An aspartate in a short turn, flanked by strands bearing a tyrosine and a leucine, marked this site on a protein containing the C-terminal domain of a GreA/GreB transcription elongation factor, from Candidatus Woesebacteria. The binder was a 69-residue helical miniprotein. Every structure and outcome here reflects a computed view of the interface, and nothing was measured at the bench.

Target: MTKERINELLVFLEVEIQKAKENAKKTDEASKFIVTGPSQSGDKYHAQNAASLAQSYVNRLEELKLEISSAKDGVSQVAEPESFIEIEYEDKSTLEFYLVDNAVSLTRFLFISKDSPLGLALIGKKVGDSFSYELEENSSKRKFSGKILLIE

Starting binder: EKEKLLSELKKISPERYKVANSLYDDLEEGKEPDEEDVIKLRAWIADAEVIDPRVRKALQDLLEIIEQQ

The predicted pose of the binder on its target:
């Protein structure tokens, strides 16, 4: 992954981490003010779950930031964690994303886990190689295929 | 643009198209986005392993628009 991409991602992730920390602080504070009477015990339980999830999200973002900060500076020749990848599906639509170990759902950038169906299908492949993967959504399997256009 | 995004969602996932279309209608009318629909949007984005990455990207783009208002 290029140094320019590494720097762009680190700036973005620092901003997202600060936002996530502020939300986790607010959610934690809210969980402490809920009265634990019989009619409100469910509200406290849900508030404590929300606080735990908010902190978990912060932790996941920090793990991703650490991964990106440790990424090898240079264009990748194969699809591997800490690479930028562009693919083309059979229907000619394209998708670009970062292949990573510690994927987190965010806006602006798409992160794909190396352990996801798409990530598993790409690992070790080169530009021009074909790939395929399956997803299960509800009660059906959907098959997707395409080729790698770019790895950086 | 909105029309290109909705067209792709409709092709890939009719359910997600319906939610995204409702959120766009709210935005265009100057209304607060439906909280239940925003919750669905976030949940679908978070379910990265079972959702088509192209649909996930389209939903992420919509969420970014919502958060920028």
């Amino acid at each position: 992954m290029t140094k320019e991409r590494i720097n762009e991602l680190l700036v973005f992730l620092e901003v997202e981490i600060q936002k996530a920390k502020e939300n986790a602080k607010k959610t934690d504070e809210a969980s402490k003010f809920i009265v634990t009477g019989p009619s409100q015990s469910g509200d406290k339980y849900h508030a404590q779950n929300a606080a735990s999830l908010a902190q978990s999200y912060v932790n996941r973002l920090e793990e991703l930031k650490l991964e990106i900060s440790s990424a090898k500076d240079g264009v990748s020749q194969v699809a591997e964690p800490e690479s930028f990848i562009e693919i083309e599906y059979e229907d000619k639509s394209t998708l670009e994303f970062y292949l990573v170990d510690n994927a987190v759902s965010l806006t602006r950038f798409l992160f794909i886990s190396k352990d996801s169906p798409l990530g598993l299908a790409l690992i070790g492949k080169k530009v021009g190689d074909s790939f395929s993967y399956e997803l299960e959504e509800n009660s059906s399997k959907r098959k997707f295929s395409g080729k790698i256009l770019l790895i950086e | 643009e909105k029309e290109k995004l909705l067209s792709e969602l409709k092709k890939i996932s009719p359910e997600r198209y319906k939610v995204a279309n409702s959120l766009y209608d709210d935005l265009e009318e100057g209304k607060e986005p439906d909280e239940e629909d925003v919750i669905k949007l976030r949940a679908w984005i978070a379910d990265a392993e079972v959702i088509d990455p192209r649909v996930r990207k389209a939903l992420q783009d919509l969420l970014e628009i919502i958060e920028q208002q």

The binder's fourth helix made most of the initial contacts, running from that aspartate, the target's D91, across its L95 and L110 to its S105–F109 loop.

The first mutant combined A46S and R56Y. The binder's A46 had grazed the target's S105, while R56 lay against target L110 and hydrogen-bonded to the F111 backbone. The predicted outcome was a loss in engagement, and the mutant could not be placed with confidence. A rigid ring may have fitted poorly where a flexible chain had reached the backbone, though the serine could also have contributed.

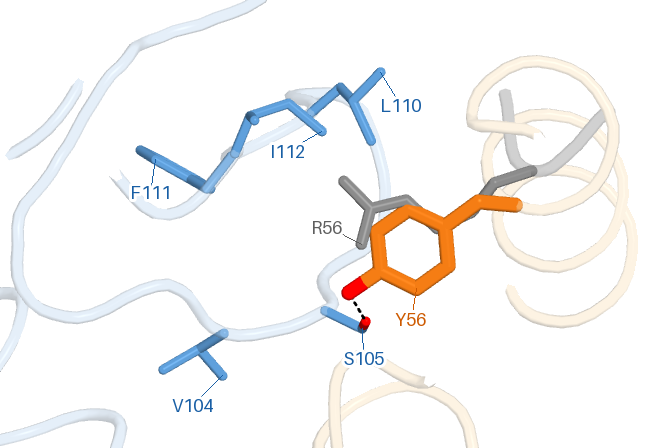
R56Y near target L110 and F111, with the old side chain gray, the new one orange and target residues blue. Each close-up shows one of several predicted models, with close polar atoms joined by dashes; a bond that most other predictions lack is treated as absent in the text.

Next came V50I and R54K. V50 had brushed the target's L135–E137, and R54 had rested on target Y89 and L95, with a salt bridge to D91 and a hydrogen bond to S93. Swapping these in left a weaker predicted binder, with no reliable pose. Lysine keeps the charge but lacks arginine's flat, multi-donor guanidinium group, which may have mattered here.

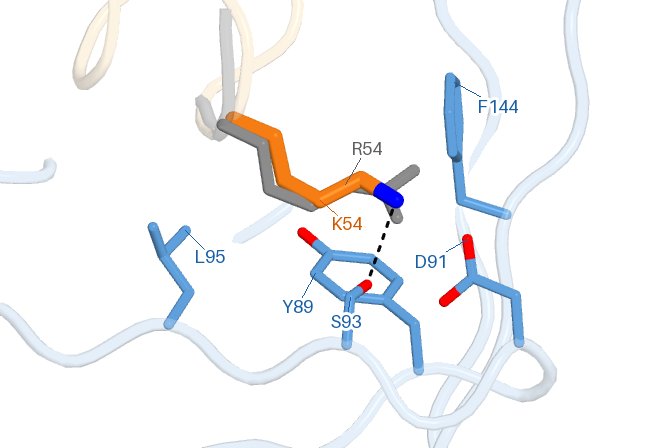
R54K among target Y89, D91, S93 and L95.

R56K and L63N altered the arginine beside the target's L110 and F111 and a leucine resting on its T107. This variant gained predicted affinity and became the current lead. K56 kept the L110 contact and hydrogen-bonded to target S105, while N63 only skimmed L106. The binder's R42 and I45 also settled against L106, so the pair may have helped by reseating the binder on this loop.

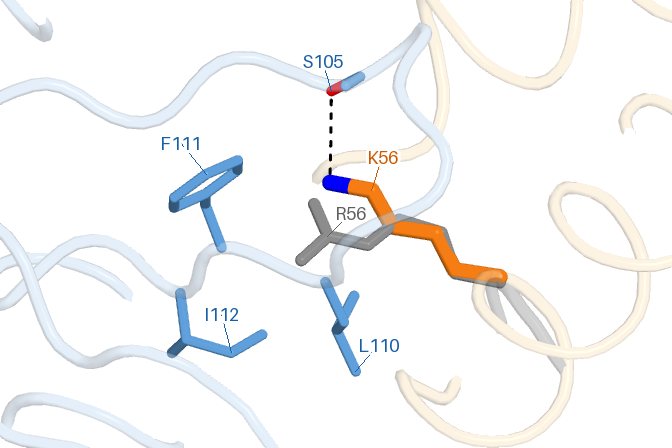
R56K beside target S105, L110 and F111.

V50D was then paired with Q60V. V50 sat at the edge of the target's L135–E137, and Q60, in the fourth helix, hydrogen-bonded to the backbone of target S105, T107 and F109. The computed result was a large loss. D50 stayed peripheral, and V60 scarcely reached T107 and R108. Valine could not make glutamine's hydrogen bonds, and the binder's P53 and K57 each lost a contact too, suggesting that the helix had loosened.

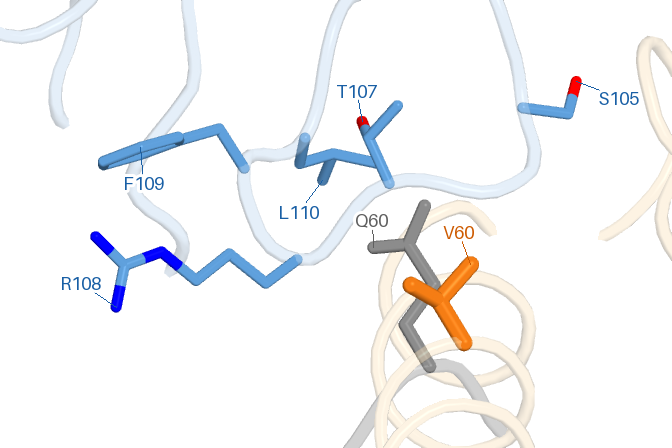
Q60V against target S105, T107 and F109.

Another mutant carried K11I and K57A. K11, in the first helix, had no lasting target contact, whereas K57 lay across the target's L95 and L110 and bonded to the R108 backbone. These replacements left a much weaker predicted binder that found no dependable pose. Lysine's long hydrocarbon stem had probably covered the leucines in a way alanine could not.

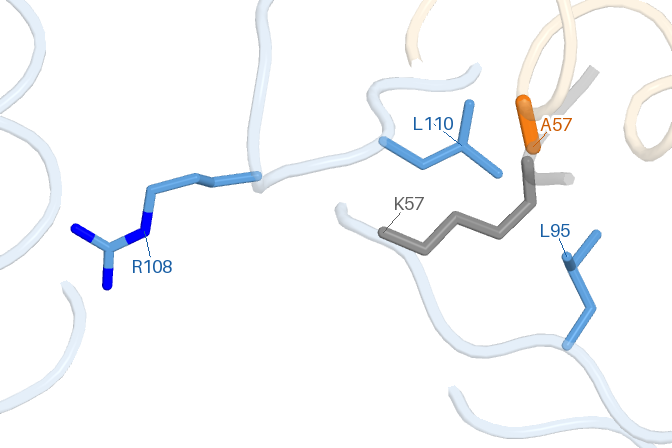
K57A near target L95, R108 and L110.

I12W came with R54K. The backbone of I12 had hydrogen-bonded to the target's N138, and R54 occupied its usual place by target Y89 and D91. The variant lost a great deal of predicted affinity. Yet K54 retained the arginine's partners, and W12 lay against target E137, R142 and F144. The binder's Q60 did lose its bond to target F109, but the contacts hardly explained so large a drop.

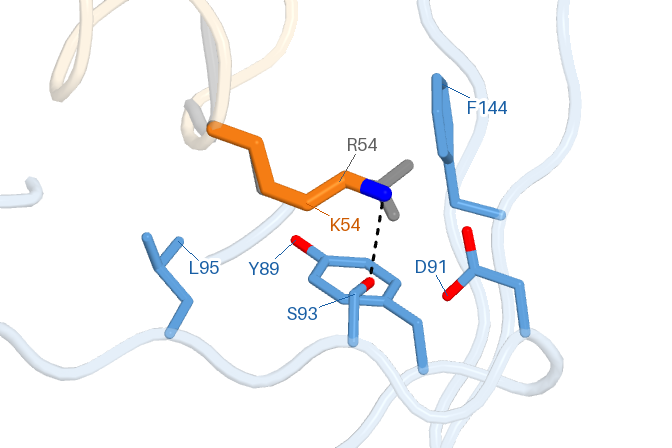
R54K with target Y89, D91, S93 and L95.

I45K and K57G replaced a third-helix isoleucine lying on the target's S105 and L106 and the lysine spanning its L95 and L110. The modelled outcome was a severe loss, with no settled pose. Glycine, like alanine, would have uncovered the leucines, and it tends to destabilize helices. A new charge beside L106 may have added to the cost.

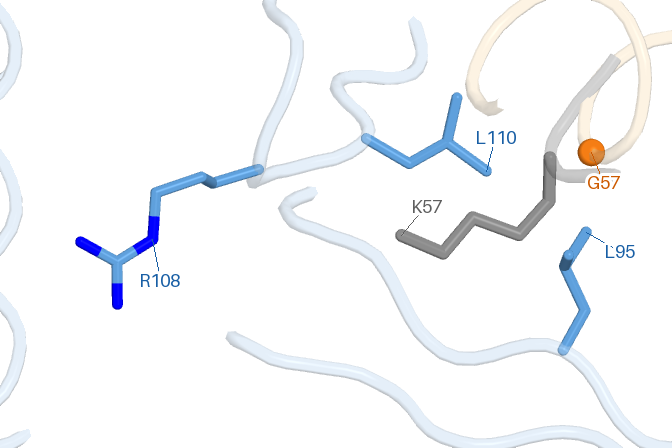
K57G near target L95, R108 and L110.

I39L was tried with V50D. I39, in the third helix, had no regular partner, and V50 still just reached the target's L135–E137. Swapping in the pair gave a stronger predicted binder and a new lead. The pose shifted, with L39 nestled against the target's helical A50, L53 and A54, and the binder's R42 moving onto target Y57 and S105. D50 remained marginal, so the new hydrophobic contact was the likelier explanation, though it was not tested alone.

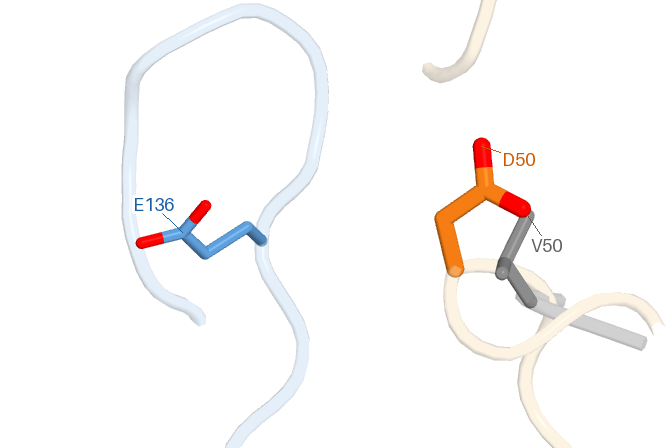
V50D near target E136.

A43F, E49K and Q60V were introduced together. A43 had no consistent contact, E49 rested on the target's P117, and Q60 now touched target L110 and bonded to the L106 and F109 backbone. The variant lost predicted affinity. F43 reached target L53, S56, Y57 and R60, K49 stayed on P117, and V60 lay on T107 and R108. However, the binder's D52 lost a hydrogen bond to target Y133 and its P53 left I112, so gains on one side may have been outweighed on the other.

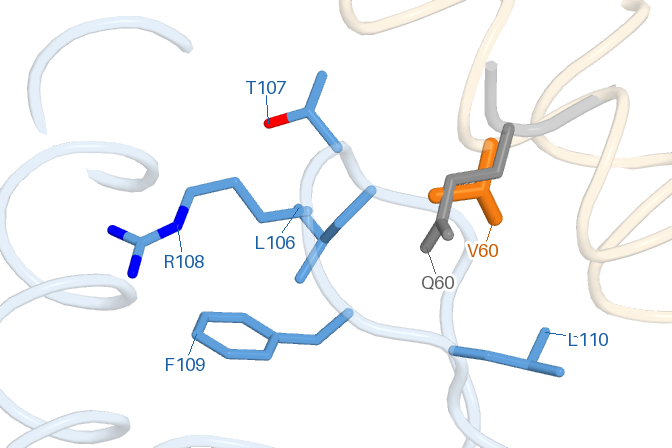
Q60V beside target L106, T107, R108 and F109.

The following mutant combined E35Y, D37N and Q60V. E35 hydrogen-bonded to the target's N23, D37 had no stable partner, and Q60 held the target's loop backbone as before. The predicted outcome was an improvement, and all three replacements entered the lead. Y35 kept the bond to N23 and added packing against it, N37 stayed free, and V60 rested on target T107. Glutamine's bonds were evidently dispensable in this setting, perhaps offset by the tyrosine ring.

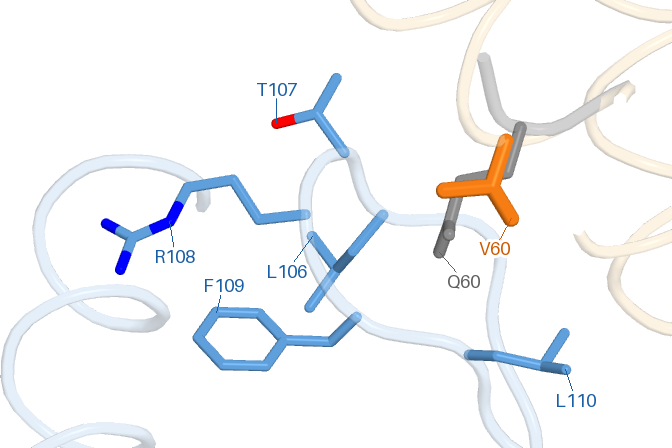
Q60V along the target loop from L106 to F109.

K18D, A48N and D61N changed binder residues in the second helix, a loop and the fourth helix, none in sustained contact with the target. They left a far weaker predicted binder with no trustworthy pose. No lost side-chain contact accounted for this, though the binder's own fold or charge balance may have suffered.

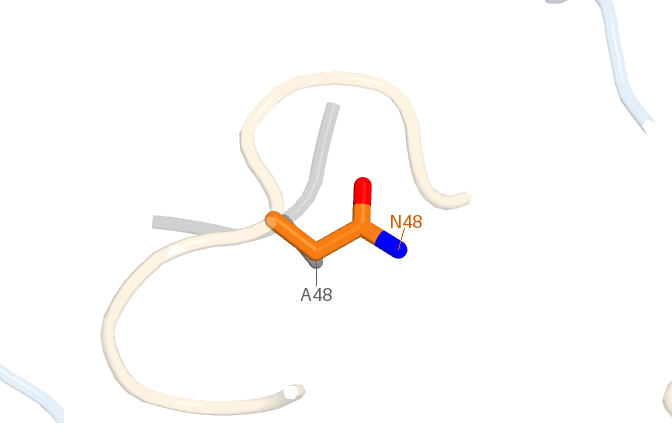
A48N, with no target residue close enough to be drawn.

K31R and E49K both fell in loops, where K31 made no lasting contact and E49 leaned on the target's P117. The variant kept roughly the predicted affinity of the current lead and was not carried forward. R31 remained free, while K49 lightly touched target P117 and L135. Either charge seemed acceptable at position 49.

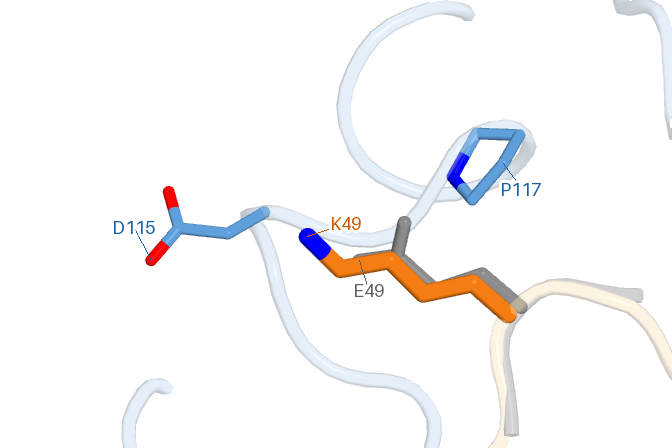
E49K near target D115 and P117.

P53R and E64T lay toward opposite ends of the fourth helix. P53 had been tucked against the target's I112, L118 and Y133, and E64 against its T107. The computed outcome was a heavy loss, and no convincing pose emerged. A long, charged arginine was probably ill suited to the proline's hydrophobic niche, although threonine may also have weakened the helix.

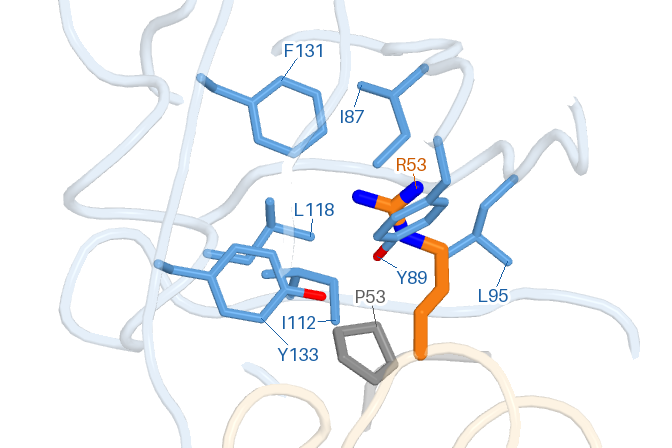
P53R, laid onto the earlier design's pose, among target I112, L118 and Y133.

P14G and A43F replaced residues in the second and third helices that had no persistent target contact. Swapping them in left a weaker predicted binder. G14 stayed out of the interface, and F43 again met the target's L53, S56, Y57 and R60. Once more the binder's D52 and P53 lost their links to target Y133 and I112. That trade, or added flexibility from glycine, may have cancelled the ring's benefit.

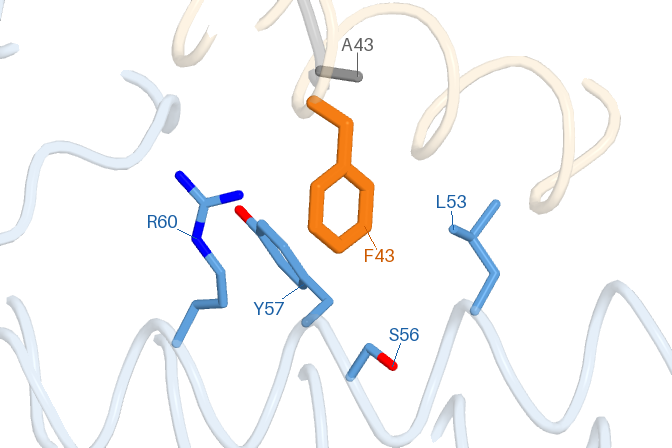
A43F against target L53, S56, Y57 and R60.

A43F was also tried with I45T, changing the unengaged alanine and an isoleucine resting on the target's S105. This variant gained predicted affinity and took over as lead. F43 found the same helical patch, T45 stayed on S105, and the binder's L39 and R42 gained contacts with target Y57. The Y133 and I112 contacts were lost here too, so their loss alone could not explain the earlier setbacks. The smaller, polar threonine may have suited S105 better once the ring was seated.

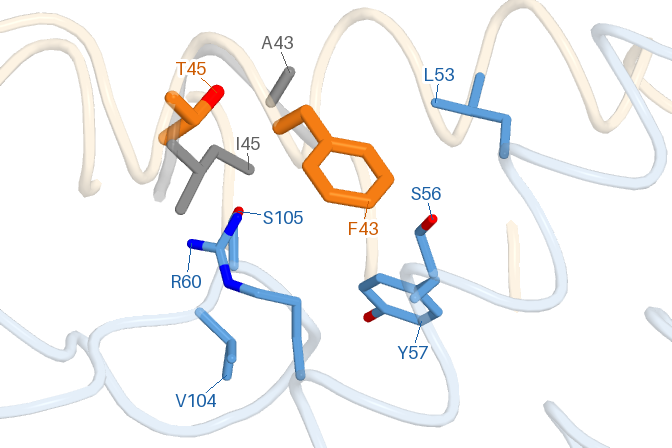
A43F and I45T with target L53, Y57, R60 and S105.

F43A and R54K removed that ring from the target's helix and altered the arginine at its Y89, L95, D91 and S93. The predicted outcome was a large loss. A43 just grazed target L53, and the binder's L39 and R42 lost their packing and hydrogen bond, respectively, at Y57. K54 kept its polar partners but slipped off L95. Both sides of the interface appeared weakened, and the costs could not be separated.

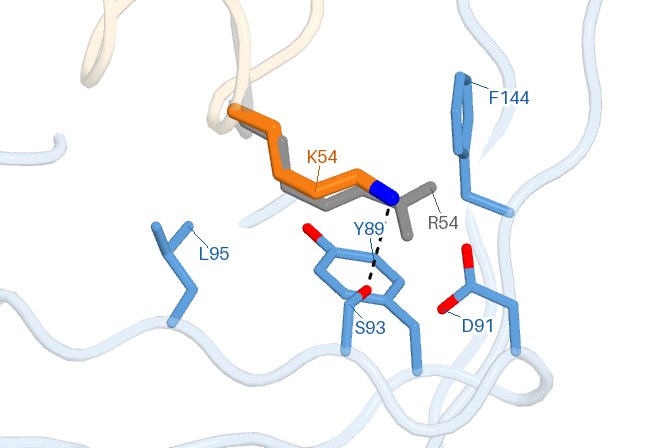
R54K beside target Y89, D91, S93 and L95.

L9I and E49K changed a first-helix leucine with no regular target contact and the glutamate on the target's P117. Swapping them in gave a stronger predicted binder, and both were kept. I9 stayed out of contact and K49 still rested on P117, so the contacts offered no explanation. Lysine might have suited the nearby target D115, but E49K had made no evident difference alongside K31R.

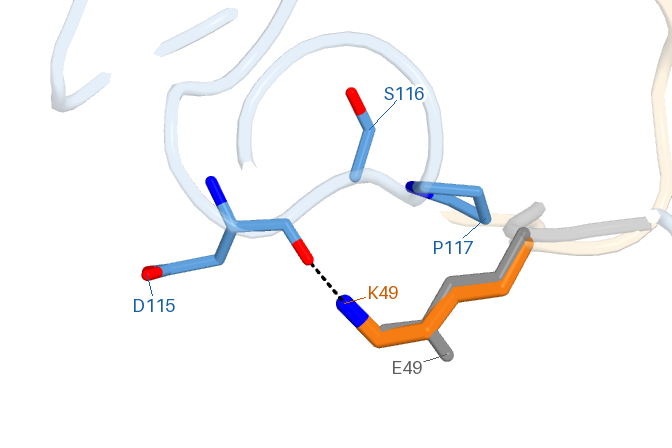
E49K near target D115, S116 and P117.

That mutant was the best overall, with a confidently modelled interface and a predicted affinity far above the start. It carried L9I, E35Y, D37N, I39L, A43F, I45T, E49K, V50D, R56K, Q60V and L63N.

Final binder: EKEKLLSEIKKISPERYKVANSLYDDLEEGKEPDYENVLKLRFWTADAKDIDPRVKKALVDLNEIIEQQ

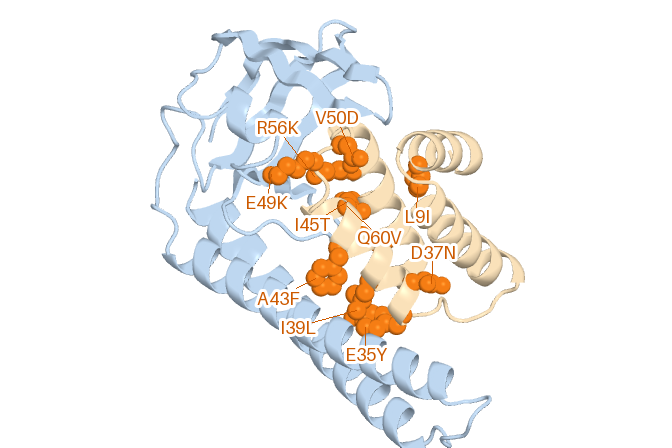
The final complex, with the target pale blue, the binder pale orange and side chains that differ from the start as orange spheres.

The predictions favored a binder that gripped both the target's strands and its helix. On the strands, they favored arginine at binder position 54 for target Y89, L95, D91 and S93, a long lysine at 57 over L95 and L110, and a compact proline at 53 against L118 and Y133. On the helix around target L53 and Y57, they favored leucine at 39 and phenylalanine at 43, the latter only in the company of threonine at 45. Tyrosine at 35 suited target N23, while valine at 60, asparagine at 63 and glutamate at 64 lined the target's S105–R108 loop, though the valine's success depended on context.

The replacements to avoid, by these predictions, were lysine at 54, alanine or glycine at 57, arginine at 53 and tyrosine at 56, and changes away from the interface were not automatically safe. Since every mutant carried several replacements, these preferences remained inferences from combinations.